The target is a flavodoxin domain-containing protein from Bacillaceae, possibly a single domain of it: MSTLIVYATKHGTTEKAVERLEEMLSDTIDKVNIGKERINNIEEYDCIVIGGSIHMGNIQKKIRKFIKTNEQLLITKKIGLFLCCMRTDQEAEDQFNAAYPEILRNQAIATELFGGEFIISKMSKLDKMIIEKVSGETEDSSSLNVKVIERFAKKINDQLVLER

The starting design is an 87-residue, three-helix minibinder: SNEMAKGMSPADAAEFDRNMAELLRLLEKMRKIHAKDPGGNFPPADRAEWKRLTPKVAKVSKKMYKLMGEDEDPEINDAAIDFLSAY

Structure prediction before any mutation:
Amino acid sequence: MSTLIVYATKHGTTEKAVERLEEMLSDTIDKVNIGKERINNIEEYDCIVIGGSIHMGNIQKKIRKFIKTNEQLLITKKIGLFLCCMRTDQEAEDQFNAAYPEILRNQAIATELFGGEFIISKMSKLDKMIIEKVSGETEDSSSLNVKVIERFAKKINDQLVLER
Amino acid sequence: SNEMAKGMSPADAAEFDRNMAELLRLLEKMRKIHAKDPGGNFPPADRAEWKRLTPKVAKVSKKMYKLMGEDEDPEINDAAIDFLSAY
Repeated sequence: MSTLIVYATKHGTTEKAVERLEEMLSDTIDKVNIGKERINNIEEYDCIVIGGSIHMGNIQKKIRKFIKTNEQLLITKKIGLFLCCMRTDQEAEDQFNAAYPEILRNQAIATELFGGEFIISKMSKLDKMIIEKVSGETEDSSSLNVKVIERFAKKINDQLVLER
Repeated sequence: SNEMAKGMSPADAAEFDRNMAELLRLLEKMRKIHAKDPGGNFPPADRAEWKRLTPKVAKVSKKMYKLMGEDEDPEINDAAIDFLSAY
């Protein structure tokens, strides 16, 4: 059994989450940052995990394009779906449902909202000034939830053990 | 702000302040659109307004970087919009 993690990251939050997830999965894991690399040989994997973050109201375009291009192959696989976002309520669920087509969401063996981060220290000089002026905030913040990542990994690990 | 203005002529500081006010005004409009549909599936009128605002934000941002003595040609202020939308 082998698992591919396909992810996109802008400020490193999703990559950080993927690194934690990789440590918790019991399978042979490959990972691809689709923002930096092209994906080859996705058909070789038994499980595909897909995740990204919300920017300007949408999951990264490269994630949406990957799903659209590969939908027919993806529906033959075990699917894990995650989203890194700061919202935790109905709006977070709406963002998740807009990010992933219903066919994948219904088929997924694991779905979770991992939480997110605002890495103010990595933002442009102008963005930092705007945020400080409006909110008074100057420090990085993280709601990345390791227990949720563990729960996601357990769902995948349990399903792979039960595979016949 | 006053910290950034320390290295500027009075005229440049005044221009920076005007551009900051304009930038905040434009970003508030974008935040209001985002707040109506955080999933990003804006109604046609809101999508048209978003597309209209985007180049205006870029133009103001470019002016402000120039006044700060930066040569970088910045993208839209999406990190700030994401923060303000979630804050």

The site centers on a target helix displaying L126, M129, I130 and V134, bordered by K125, D127 and K133. Binder helices 1 and 2 lie against it, while helix 3 reaches toward target H55, M56 and F118. Every structure and binding effect described here comes from computation, not measurement.

## Design 1: L23R/D78E

Binder L23 rests on target L126 and I130, while D78 pairs with target K10 and touches M56. The two swaps are predicted to be harmless, and the start remains the running best. R23 keeps both hydrophobic contacts and adds a salt bridge to target D127, and E78 does what D78 did. Arginine's long aliphatic stem probably stands in for leucine, but the added charge pair brings no net gain.

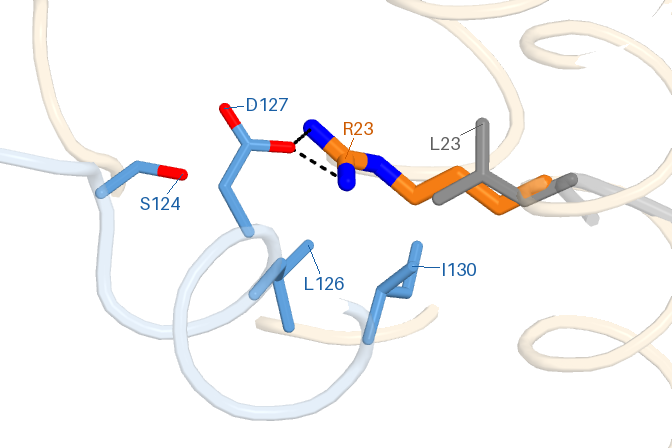
L23R near target L126, D127 and I130, with the old side chain gray, the new one orange and target residues blue. The close-ups each come from a single predicted structure, whose polar contacts are dashed; the discussion ignores those that don't recur across predictions.

## Design 2: P55R/N77D

Binder P55 has no lasting target contact, and N77 hydrogen-bonds to target D127. Computed binding stays about level, so neither swap is kept. R55 also stays clear of the target. D77 forms a salt bridge with target K10 but sits near the like-charged D127, so attraction and repulsion may cancel.

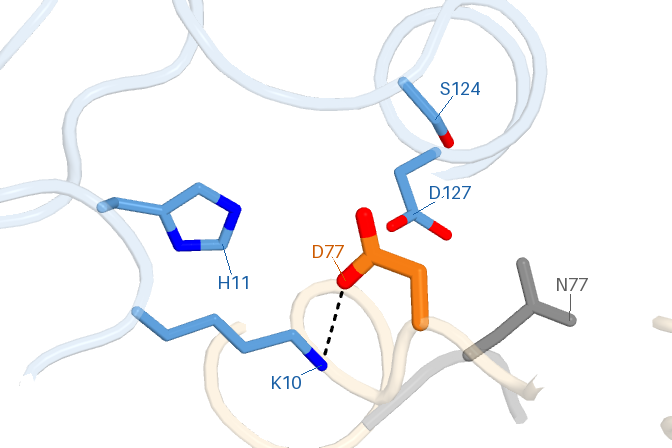
N77D beside target K10 and D127, with the old binder laid onto the new pose.

## Design 3: H34F/L84F

Binder H34 only grazes target M56, G57 and Q95, and L84 lies against target V134. The modelled interface is about as good as before, and the running best stands. F34 settles onto M56 and G57, while F84 still meets V134. Both rings appear to fit without offering an advantage.

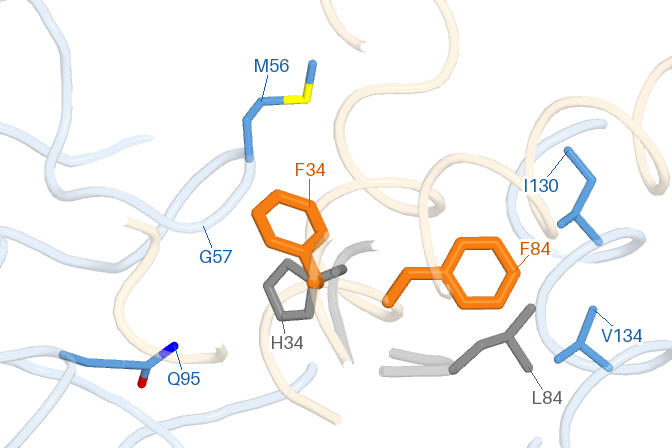
H34F and L84F, with target M56, G57 and V134.

## Design 4: E70H/I81V/Y87A

Binder E70 forms a salt bridge with target K125, I81 touches M56, and Y87 leans on S135. Predicted affinity falls, and the swaps are dropped. H70 hardly reaches K125 and A87 leaves the target, though V81 still meets M56. The lost charge pair and reduced packing are both plausible causes.

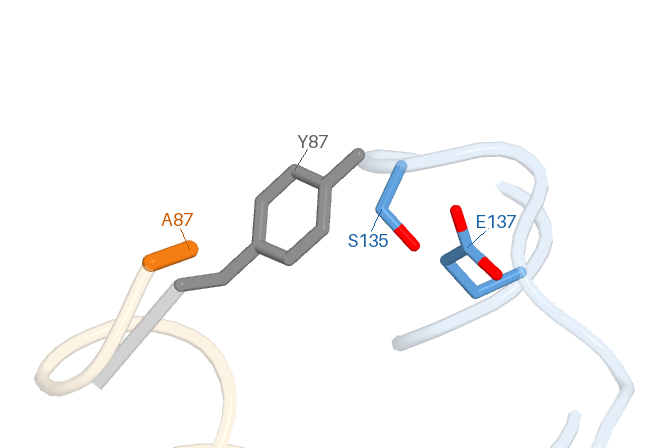
Y87A near target S135 and E137.

## Design 5: Y65N/D82T/A86W

Binder Y65 hydrogen-bonds to target S124 and the L126 backbone, and lies against L126. D82 hydrogen-bonds to target H55 and the M56 backbone, and A86 touches target F118. Together the swaps are predicted to strengthen binding, and this becomes the running best.

N65 only brushes L126, and T82 trades its hydrogen bonds for contact with F118. W86 spreads across target M86, R87 and F118, while binder H34 gains a hydrogen bond to the target G57 backbone. The broad indole ring may outweigh the lost polar contacts, although no swap is tested alone.

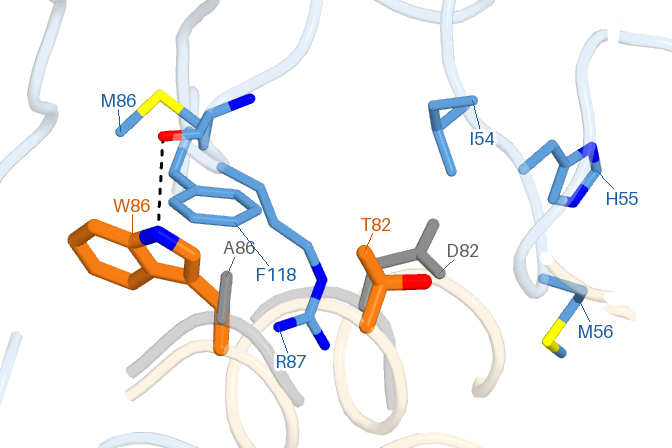
D82T and A86W among target H55, M56, M86, R87 and F118.

## Design 6: P38N/G40F

In a binder loop, P38 touches target E91, and G40 skims target G57 and N58. Predicted affinity hardly moves, and both swaps are set aside. The pose shifts, leaving N38 only faintly in touch with target N58 and A98, while F40 finds target P101. The loop seems to exchange one modest contact for another.

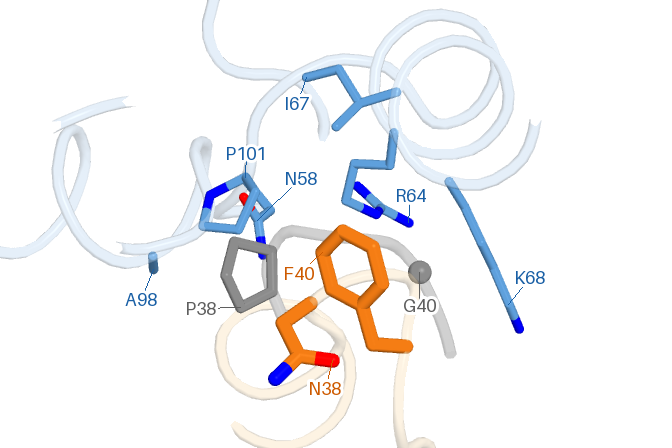
G40F and P38N near target N58, A98 and P101, with the old binder laid onto the new pose.

## Design 7: D78S/L84F

Binder D78 sits against target M56, and L84 against V134. The modelled interface deteriorates, so the running best holds. S78 hydrogen-bonds to target D127, F84 moves over to M56, and binder H34 loses its hold on M56 and G57. L84F is tolerated in design 3, which casts suspicion on the loss of the acid at 78, but the different background leaves that uncertain.

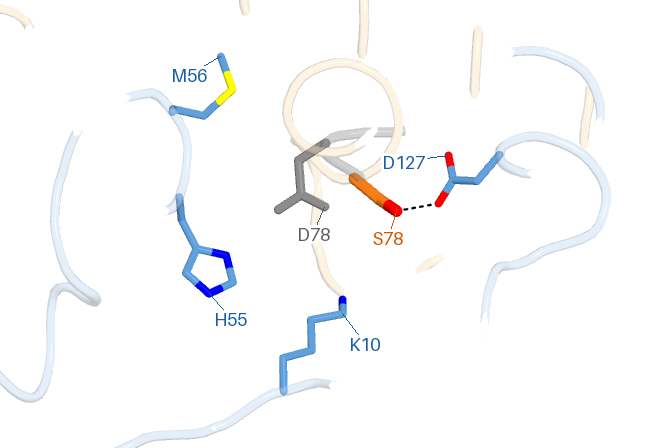
D78S with target K10, M56 and D127.

## Design 8: F42A/M68F

Binder F42 makes no steady target contact, whereas M68 spans target K125, L126 and M129. This pair is predicted to be harmful and is discarded. F68 retains only L126, A42 stays off the target, and binder H34 again lets go of M56 and G57. Flexible methionine may follow this surface better than a rigid ring, though removing F42 could also unsettle the binder's own packing.

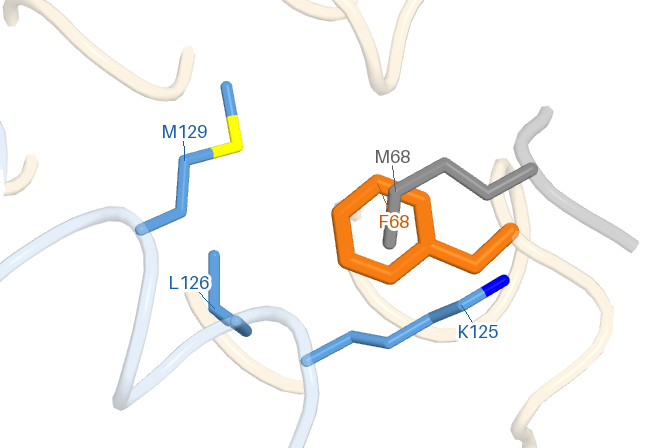
M68F against target K125, L126 and M129.

## Design 9: F42Y/Y87P

Binder F42 is away from the interface, and Y87 rests on target S135. Computed binding is essentially unchanged, and the swaps are not carried forward. Y42 still contacts nothing on the target, while P87 turns to target R87. That new contact may compensate for leaving S135. Binder H34 loses its M56 and G57 contacts here too, so their loss need not be costly.

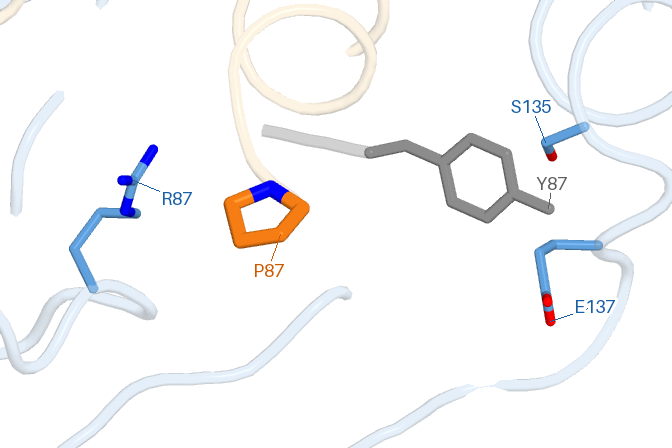
Y87P with target R87, S135 and E137.

## Design 10: F42T/I76M/L84H

Neither binder F42 nor I76 holds a steady target contact, while L84 meets target V134. The trio is predicted to weaken binding and is not kept. The pose shifts, and H84 leaves V134 to barely reach target M56 and G57; T42 and M76 remain out of contact. Polar histidine may be a poor partner for valine. However, both designs that remove the ring at 42 fare worse, so an effect within the binder is also possible.

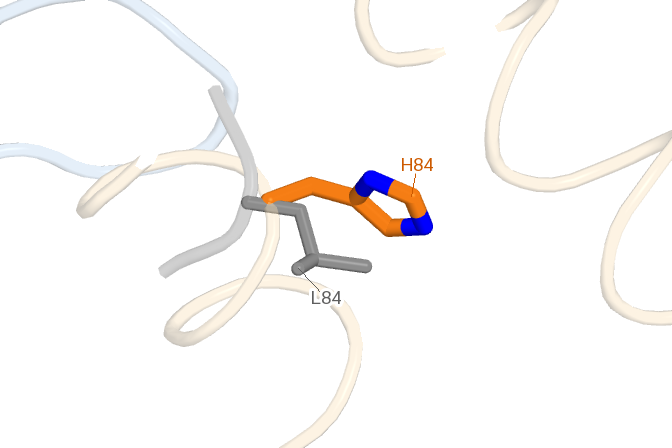
L84H, with the old binder laid onto the new pose and no target residue close enough to draw.

## Design 11: S61T/F83S

Binder S61 grazes target L126, and F83 nestles among target F118, I131 and E137. Computed binding goes down, leaving design 5 as the running best. T61 now presses on L126, but S83 no longer reaches E137. Binder L23 and L27 also lose contact with target L126 and I130, respectively. Serine probably leaves much of the ring's hydrophobic niche empty.

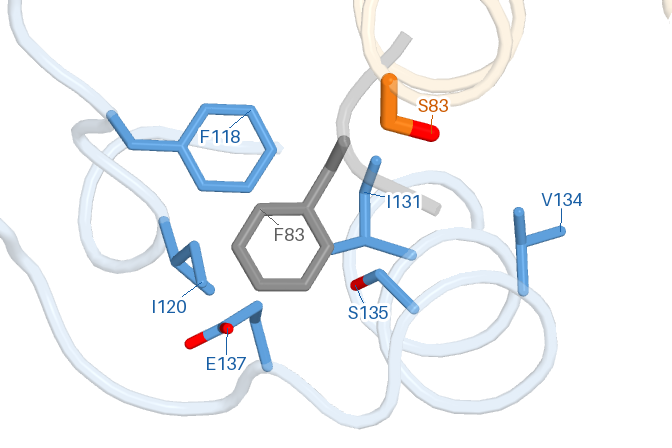
F83S among target F118, I131 and E137.

## Design 12: M4L/G39T

Binder M4 touches target K125 and M129, while G39 only skirts target G57, N58 and A98. The modelled interface improves, making this the new running best. L4 keeps only M129. T39 lies against target D94 and A98 and hydrogen-bonds through its backbone to N58, and binder T82 gains a hydrogen bond to the M56 backbone. A small side chain anchoring the loop is a likely reason, though M4L may contribute.

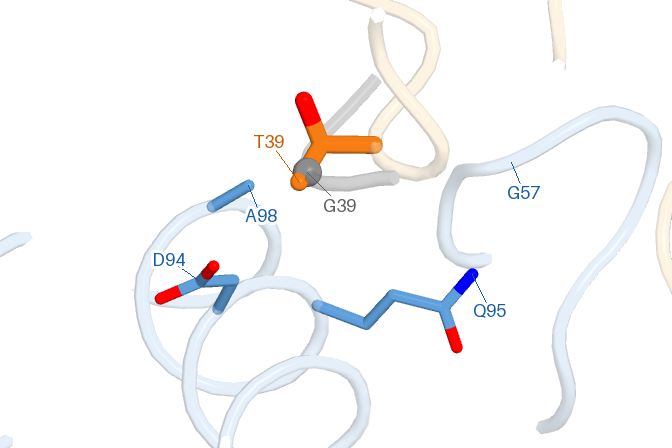
G39T beside target D94, Q95 and A98.

## Design 13: H34E/F83L

Binder H34 covers target M56 and G57, hydrogen-bonding to the G57 backbone, and F83 contacts target F118, I131 and E137. With these swaps predicted affinity falls, and neither is retained. E34 keeps only M56, and L83 loses E137. Nearby, binder A79 and A80 separate from target M123 and D127. As in design 11, a smaller residue at 83 may seat helix 3 less well, although placing an acid beside M56 could also cost something.

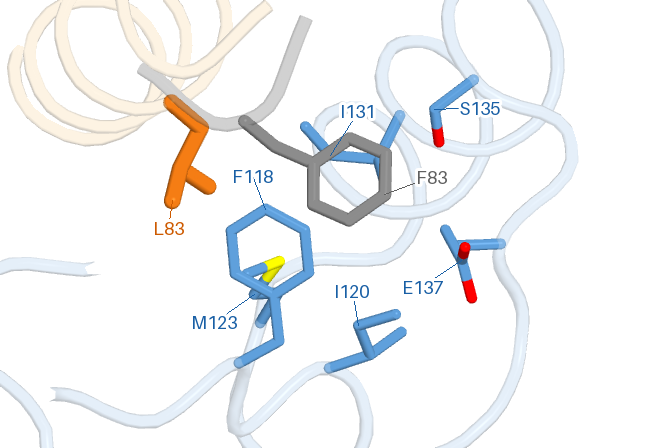
F83L with target F118, I131 and E137.

## Design 14: T82D/Y87F

Binder T82 hydrogen-bonds to the target M56 backbone, and Y87 touches target S135. Computed binding goes up sharply, and this design takes over as the running best.

The restored D82 keeps that hydrogen bond and fits against target H55, M56 and F118. F87 reaches both S135 and E137. Elsewhere, binder E75 gains a hydrogen bond to target S124 despite nearing D127, while the H34 bond to G57 and the D78 salt bridge to target K10 disappear. Closer packing along helix 3 may explain the gain, but the two swaps cannot be credited separately. The return to aspartate does suggest that design 5 never needed threonine.

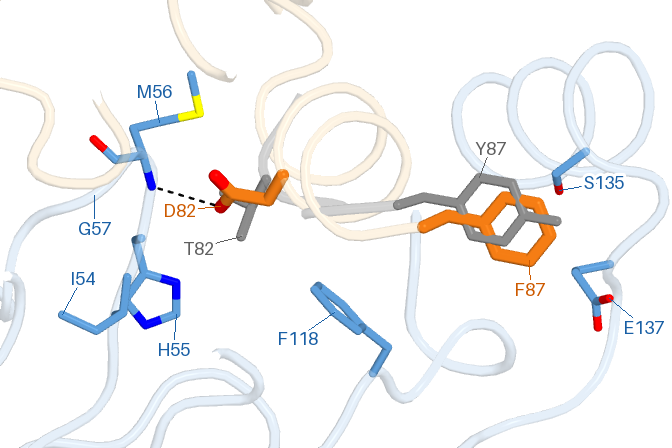
T82D and Y87F with target H55, M56, F118, S135 and E137.

## Design 15: L23I/L24E/I81V

Binder L23 lies on target L126 and I130, L24 on I130 and K133, and I81 on M56. The swaps are predicted to weaken binding greatly and are dropped. The pose shifts: I23 loses L126, and E24 gives up I130 while forming a salt bridge with K133. V81 keeps M56, but binder F16 and M20 lose target M129 and K133, respectively. An exposed charge pair probably cannot replace the hydrophobic packing of helix 1. I81V also appears in the weaker design 4, so it may share the blame.

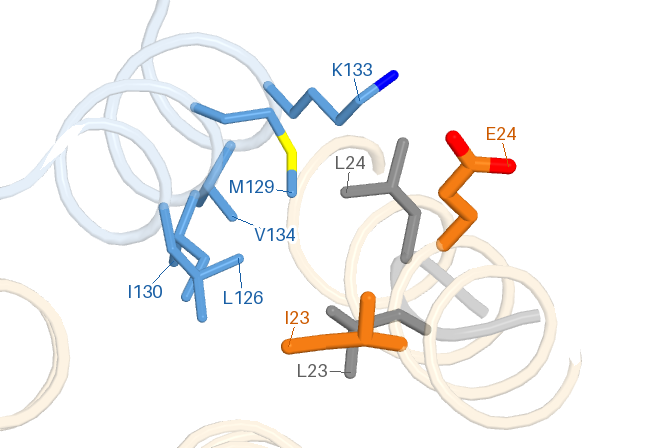
L24E and L23I along target L126, I130 and K133.

## The overall best

Design 14 is the best overall, with a confidently modelled interface and far stronger predicted binding than the start. It carries M4L/G39T/Y65N/A86W/Y87F, with D82 back in place.

Its sequence: SNELAKGMSPADAAEFDRNMAELLRLLEKMRKIHAKDPTGNFPPADRAEWKRLTPKVAKVSKKMNKLMGEDEDPEINDAAIDFLSWF

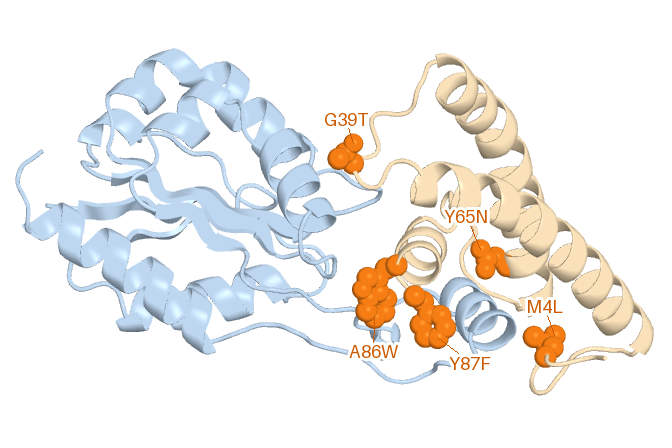
The final complex, with the target pale blue, the binder pale orange and side chains that differ from the start as orange spheres.

## What this target wants

The predictions favor a nonpolar face against target L126, M129 and I130, supplied by binder F16, M20, L23, L24, L27, M64 and M68. Around helix 3 they favor large rings: F83 against target F118, I120 and I131, W86 across target M86, R87 and F118, and F87 by S135 and E137. Binder W50 and I81 cover target M56, and L84 meets V134.

The favored polar residues are binder D82 at the target M56 backbone, E70 opposite K125, N77 at D127, and a small T39 by D94 and A98. An acid at 78 and a ring at 42 also seem worth keeping.

The modelled results argue against shrinking binder 81 or 83, putting a rigid ring at 68, or making 24 or 84 polar, though each warning comes from combined swaps. None of the designs in which a swapped residue forms a new salt bridge raises predicted affinity, so charge pairs should not be bought at the expense of packing.